# A minibinder interface on ribosomal protein uS8

The binder covered a surface of small ribosomal subunit protein uS8 built mostly from loops, with adjoining helix and strand residues, where charged side chains lay among exposed hydrophobic groups and glycines. The binder was a 92-residue miniprotein that faced this surface with its second and third helices and the loop between them.

Target sequence: MSMQDPLADMLTRIRNAQMAEKSVVSMPSSTLKVAVAKVLKDEGYIAGYQVTGEAKPSLSIELKYFEGRPVIEELKRSSRPGLRQYKAVTDLPKVRGGLGVSIVSTNKGVMTDRAARAAGVGGEVLCTVF

Starting binder sequence: GPGEGLISFEEFLELLEKFMEEFIAAKEAGNDDFDEDETIEELAEYLDPNDEEFDRRMYWARQLDKGFASLESGRKALRKIRRELRRVRRAQ

Structure prediction before any mutation:
């Protein structure tokens, strides 16, 4: 919600932009935000993303709609400062039976719960997407 | 998997219709052997983000998932799926 949790800010900006039917949302870039955006792109939740600028890079996310509805139905922040959500591989949450994803920060990178299970690693559950 | 050949959107909808019919039949019989989670996992194999039809398939997979909430929601979802099937078949 605050700048103390930049990932929560990212998810809120995406959610608000979808409610306003915007095609692009921008925010200050960070390595974590870009890693999450990459997962969202690879899983088909966003149409693309771009980082621009050198001194204060900006992350722009191209939002995706189908028949007038946002493709992303839910975005939930899981782990946050003060209440981290670390899970072993067997405890990684499955979102809506697998129709959604959990985005997990692992020692092998930021990935979906499906990819984390395939790699045999657990990690910090950053957020869930449906 | 790879090389198994992609099913068409029409075939995908036919698969959804079949699963919903099985769910409804199980519920009407008082039978709890229908596995909703396993069914969703099978559908995930047909949900490729690089597929041109991914957004359509995901939308309808979500309708199926909503149908598993109850017998009433299942019947509603089945009617929607059948209506879309007729629409797709007539677009030929």
């Amino acid at each position: 919600m605050s700048m103390q949790d930049p990932l929560a800010d990212m998810l809120t900006r995406i959610r608000n932009a979808q409610m306003a039917e915007k095609s692009v949302v921008s925010m200050p870039s960070s390595t974590l935000k870009v890693a999450v955006a990459k997962v969202l792109k690879d899983e088909g939740y966003i149409a693309g993303y771009q980082v621009t600028g050198e001194a204060k890079p900006s992350l722009s996310i191209e939002l995706k709609y189908f028949e007038g509805r946002p493709v992303i139905e839910e975005l939930k922040r899981s782990s946050r400062p003060g209440l981290r959500q670390y899970k072993a591989v067997t405890d990684l949450p499955k979102v809506r039976g697998g129709l959604g994803v959990s985005i997990v920060s692992t020692n092998k990178g930021v990935m979906t719960d499906r990819a984390a299970r395939a790699a045999g690693v657990g990690g910090e559950v950053l957020c869930t997407v449906f | 998997g790879p090389g198994e050949g992609l099913i068409s959107f029409e075939e995908f909808l036919e698969l959804l219709e079949k699963f919903m019919e099985e769910f409804i039949a199980a519920k009407e019989a008082g039978n709890d052997d229908f596995d909703e989670d396993e069914t969703i996992e099978e559908l995930a194999e047909y949900l490729d983000p690089n597929d041109e039809e991914f957004d359509r398939r995901m939308y309808w997979a979500r309708q199926l998932d909503k149908g598993f909430a109850s017998l009433e929601s299942g019947r509603k979802a089945l009617r929607k799926i059948r209506r879309e099937l007729r629409r797709v078949r007539r677009a030929q």

All structures and effects on binding were computed, and none was measured. Each round made one substitution in the working design, the best variant up to that point, and compared the result with it.

## The connecting loop and its flanking helices

The first round, P49L in the binder's connecting loop, was predicted to diminish binding sharply. Pro49 had rested against target Asp42 and Glu43, whereas the leucine variant could not be placed reliably on the target. Proline restricts the backbone and may have held the loop in a shape suited to this surface.

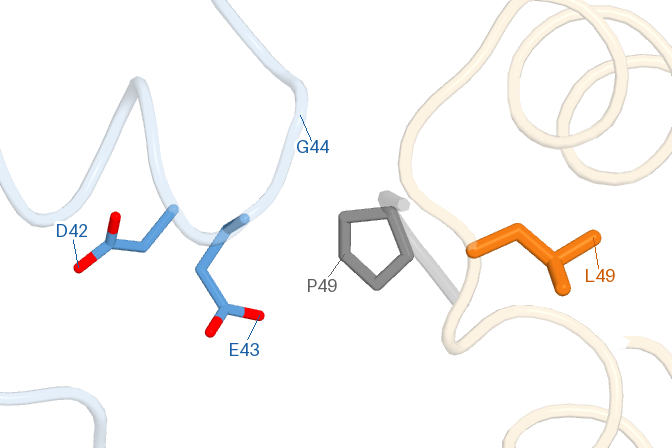
P49L overlaid on the earlier design's pose, with the old side chain in gray, the new one in orange and target Asp42, Glu43 and Gly44 in blue. Here and below, any dashes link polar atoms that lie close in one sampled model; only those that persist from model to model count as bonds in the text.

F54T, in helix 3, also scored far below the working design. The phenylalanine had lain against target Gly44, and with threonine no dependable complex emerged. Glycine leaves its backbone exposed to a broad ring, which a short, branched side chain probably could not replace.

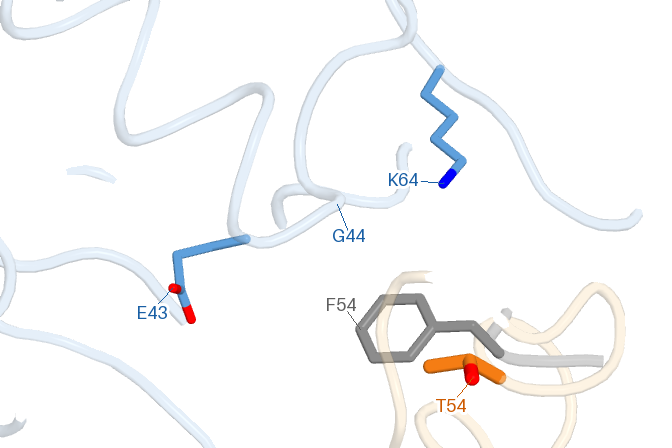
F54T beside target Glu43, Gly44 and Lys64.

The helix 2 substitution D37E ranked better and was carried forward. Aspartate and glutamate each only grazed target Gly97, so the contacts did not explain the gain, although glutamate offers the same charge with a longer reach.

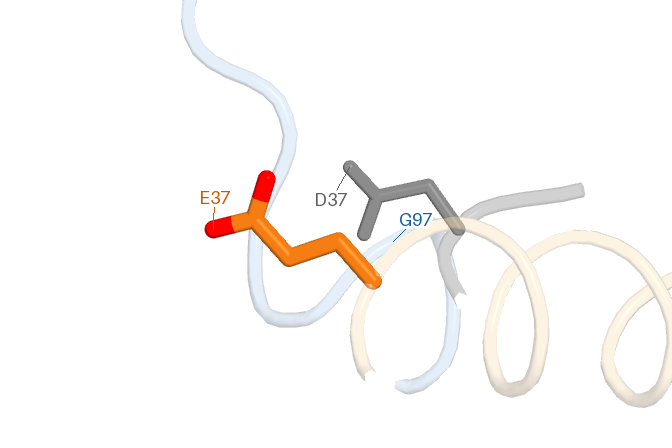
D37E near target Gly97.

## The face of helix 3

D55M was expected to reduce affinity greatly. Binder Asp55 had formed a salt bridge with target Lys64 and leaned on target Phe66, and the methionine variant had no well-defined binding mode. An uncharged side chain cannot form that ion pair, which probably contributed to the decline.

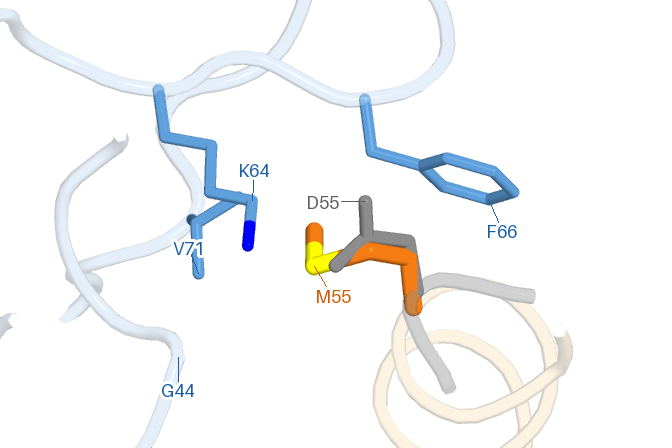
D55M with target Gly44, Lys64, Phe66 and Val71.

Further along the helix, R62G ranked worse. The arginine had donated a hydrogen bond to the backbone of target Val71 and packed against Glu73 and Phe130, while glycine merely brushed target Leu99 and Phe130. Removing the side chain presumably left a gap, and glycine may also have loosened the helix.

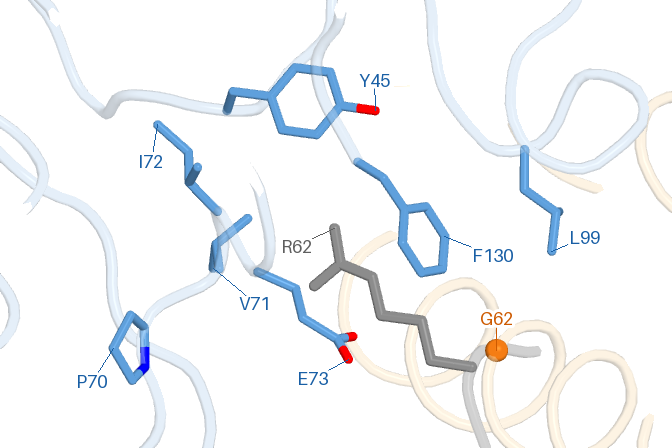
R62G among target Val71, Glu73, Leu99 and Phe130.

A large loss of binding was predicted for A61E. Binder Ala61 had sat against target Leu99, and the glutamate variant yielded no trustworthy arrangement of the two proteins. A larger, charged group was probably hard to accommodate beside that hydrophobic side chain.

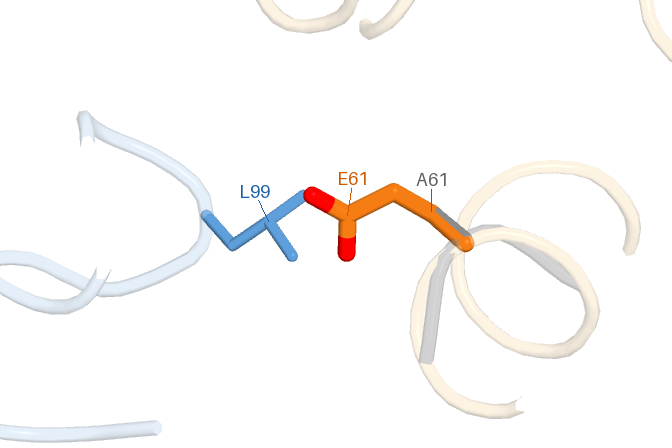
A61E overlaid on the earlier design's pose, next to target Leu99.

R56G scored about level with the working design and was not adopted. Binder Arg56 had lain against target Phe66, which glycine scarcely reached. That contact apparently contributed little, a reminder that a residue can touch the target without being needed.

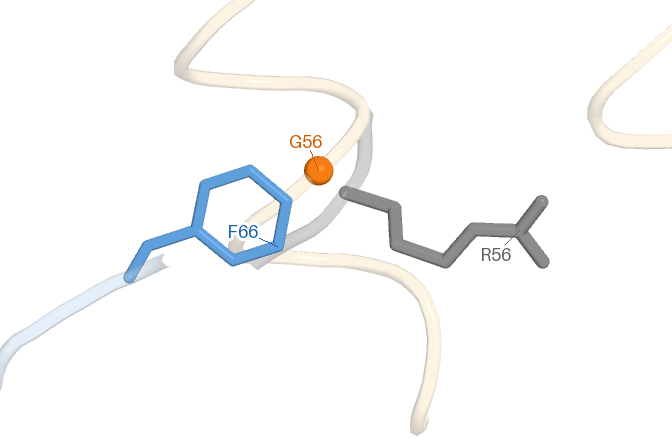
R56G beside target Phe66.

The next round, D55N, was predicted to diminish binding. Asparagine preserved the packing against target Phe66 but lost the salt bridge to Lys64. Because asparagine and aspartate are so alike in shape, the comparison suggested that the charge itself mattered. The steeper fall with methionine implied that a short, polar side chain also suited the site.

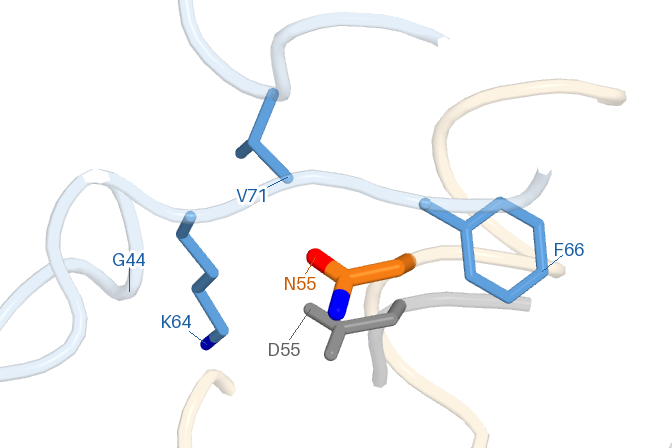
D55N with target Lys64, Phe66 and Val71.

## Around the target's glycine-rich loop

In helix 2, I40W scored below the working design. Isoleucine had contacted target Gly97 and Leu99, and tryptophan reached Arg96 as well. Elsewhere, binder Leu47 settled against target Leu99, and binder Met58 and Asp65 against target Phe130. However, binder Phe54 lost its contact with target Gly44, and binder Ala61 and Asp65 lost theirs with target Leu99. The bulky ring seemed to have shifted the interface at the expense of the existing fit.

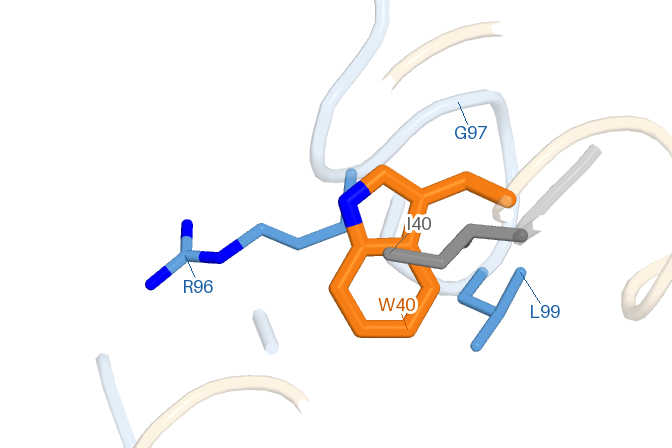
I40W against target Arg96, Gly97 and Leu99.

L47E, in the connecting loop, ranked far worse. Although the leucine had made only glancing contact with target Leu99, the variant could not be positioned with confidence. So slight a contact did not account for the result; the leucine may instead have supported the binder's own hydrophobic packing.

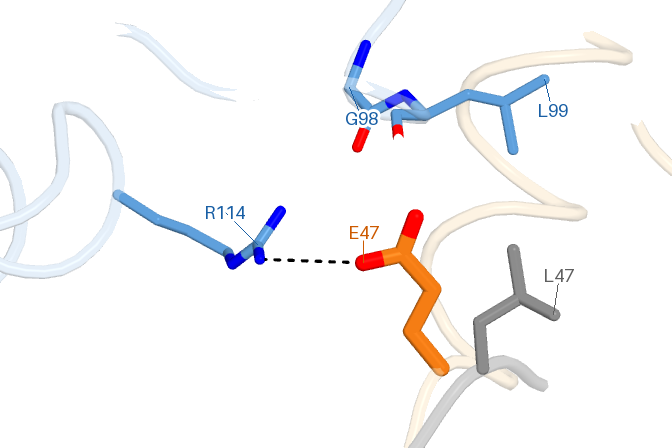
L47E near target Gly98, Leu99 and Arg114.

The substitution E41W in helix 2 was expected to reduce affinity. It exchanged a salt bridge with target Lys94 for packing against Lys94, Gly98 and Arg114, together with a hydrogen bond between the binder's backbone and that of target Gly97. Beside these basic residues, a complementary charge appeared to be worth more than a broad aromatic surface.

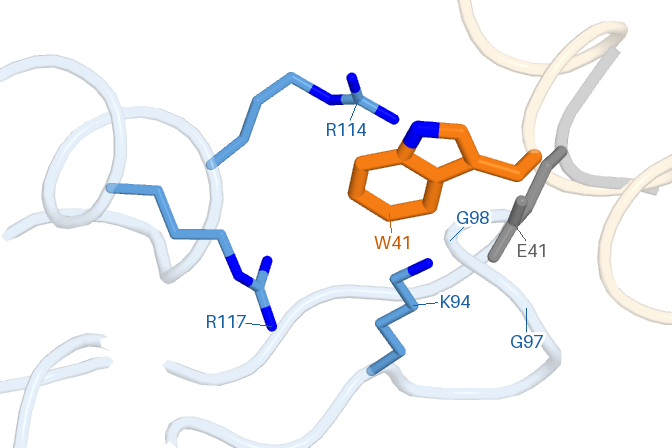
E41W with target Lys94, Gly97, Gly98 and Arg114.

## Helix 3 and the loop before it

R62D, a charge reversal in helix 3, scored far below the working design. Arginine had engaged target Val71, Glu73 and Phe130, but no credible complex was obtained with aspartate. The short carboxylate could not donate the hydrogen bond to Val71 and was probably repelled by Glu73, which would explain why it fared worse than glycine.

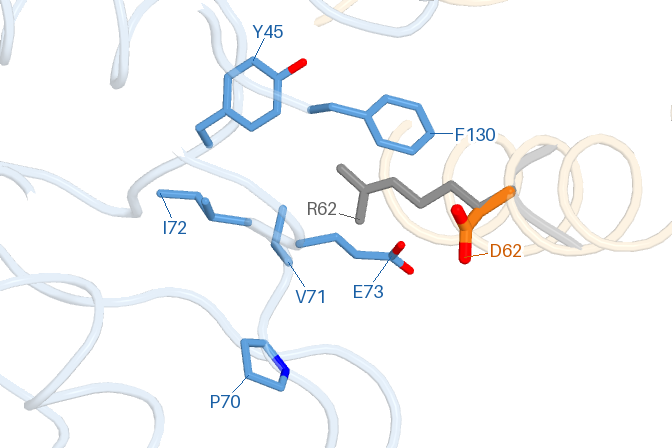
R62D overlaid on the earlier design's pose, with target Val71, Glu73 and Phe130.

In the same helix, D55Y was predicted to diminish binding severely. Tyrosine replaced the charged partner of target Lys64, and the binder's placement became uncertain. Together with the methionine and asparagine results, this suggested that losing the charge was costly and that added bulk compounded the loss.

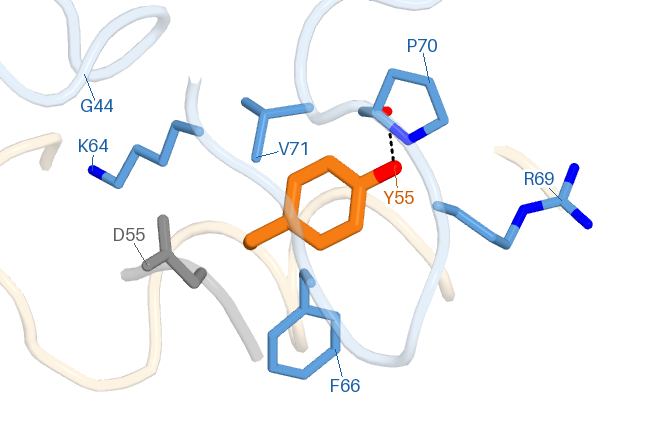
D55Y among target Lys64, Phe66, Arg69 and Val71.

The loop substitution P49D ranked much worse. Proline had contacted target Glu43 in the working design, and the aspartate variant found no reliable docking position. Repulsion from target Asp42 and Glu43 was plausible, but neutral leucine had also fared badly, making the loss of proline the simpler explanation.

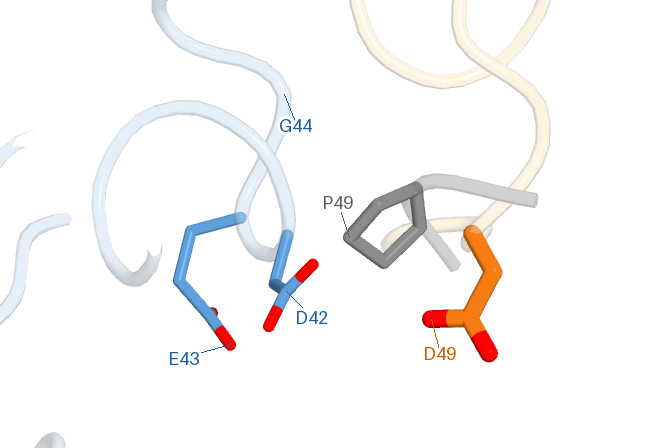
P49D beside target Asp42, Glu43 and Gly44.

R62K, in helix 3, was predicted to boost binding markedly and entered the working design. Lysine retained the hydrogen bond to the backbone of target Val71 and the packing against Phe130. It no longer packed against target Glu73, and binder Ala61 lost contact with target Leu99. With no contact gained, the reason for the improvement was unclear, though a slimmer positive side chain may have fitted with less strain.

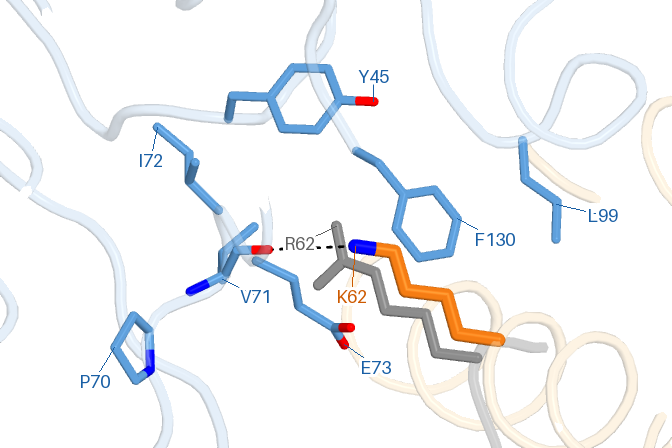
R62K with target Val71, Glu73, Leu99 and Phe130.

## Helical positions facing charged target residues

A44R, in helix 2, scored above the working design and was kept. Alanine had made no consistent contact, whereas arginine hydrogen-bonded to the backbone of target Gly98 and lay against Arg114. Binder Met58 and Ala61 also gained packing against target Leu99, and binder Tyr59 gained a hydrogen bond to target Arg69. These additions apparently outweighed the closeness of two positive charges.

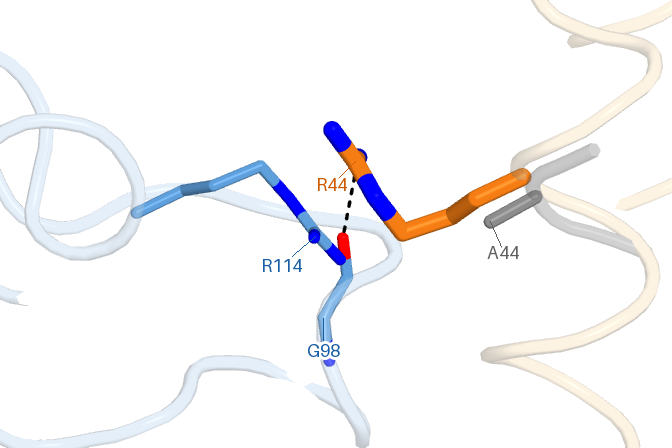
A44R beside target Gly98 and Arg114.

K66R, in helix 3, left predicted binding essentially unchanged, so lysine stayed. Either side chain formed a salt bridge with target Glu73. With arginine, binder Lys62 gained packing against that glutamate, while binder Tyr59 lost its hydrogen bond to target Arg69. The site seemed to accept both basic residues about equally.

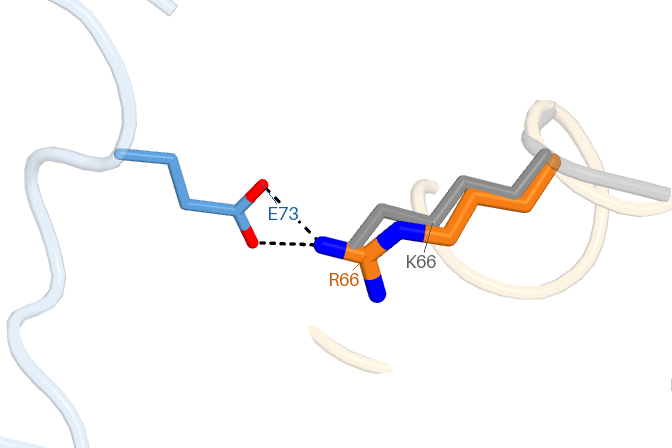
K66R next to target Glu73.

## The interface as a whole

The best design combined D37E, A44R and R62K. It ranked far better than the starting binder, and its interface was predicted with confidence.

Final binder sequence: GPGEGLISFEEFLELLEKFMEEFIAAKEAGNDDFDEEETIEELREYLDPNDEEFDRRMYWAKQLDKGFASLESGRKALRKIRRELRRVRRAQ

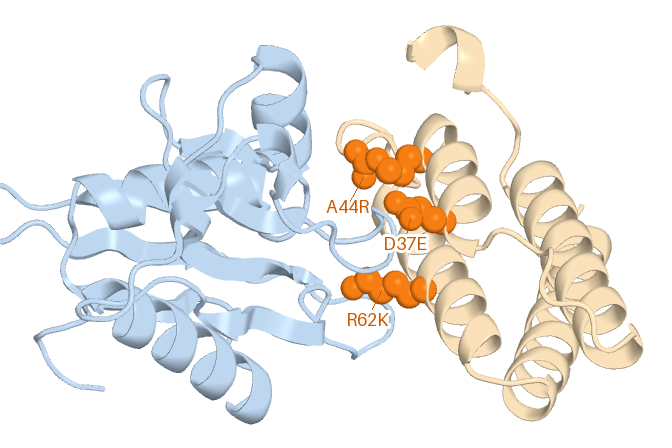
The final complex, with the target in pale blue, the binder in pale orange and the side chains that differ from the start as orange spheres.

Along binder helix 2, the predictions favored glutamates at positions 37 and 41. In the final model both formed salt bridges with target Lys94, and Glu41 also paired with target Arg114. Isoleucine at binder position 40 covered the target loop from Gly97 to Leu99, while arginine at position 44 reached its backbone. In the binder's connecting loop, proline was preferred at position 49 and leucine at 47.

Along binder helix 3, the predictions favored an aromatic ring at position 54 over target Gly44, a short acid at 55 facing target Lys64, and a small nonpolar residue at 61 beside target Leu99. Lysine was the best residue tried at 62, next to target Val71 and Phe130. Position 66 accepted either lysine or arginine opposite target Glu73, and the side chain at 56 was dispensable. The changes to avoid, by these predictions, were tryptophan at 40 or 41, acids at 47, 49, 61 or 62, and loss of the loop proline, the ring at 54, the negative charge at 55 or the long basic side chain at 62.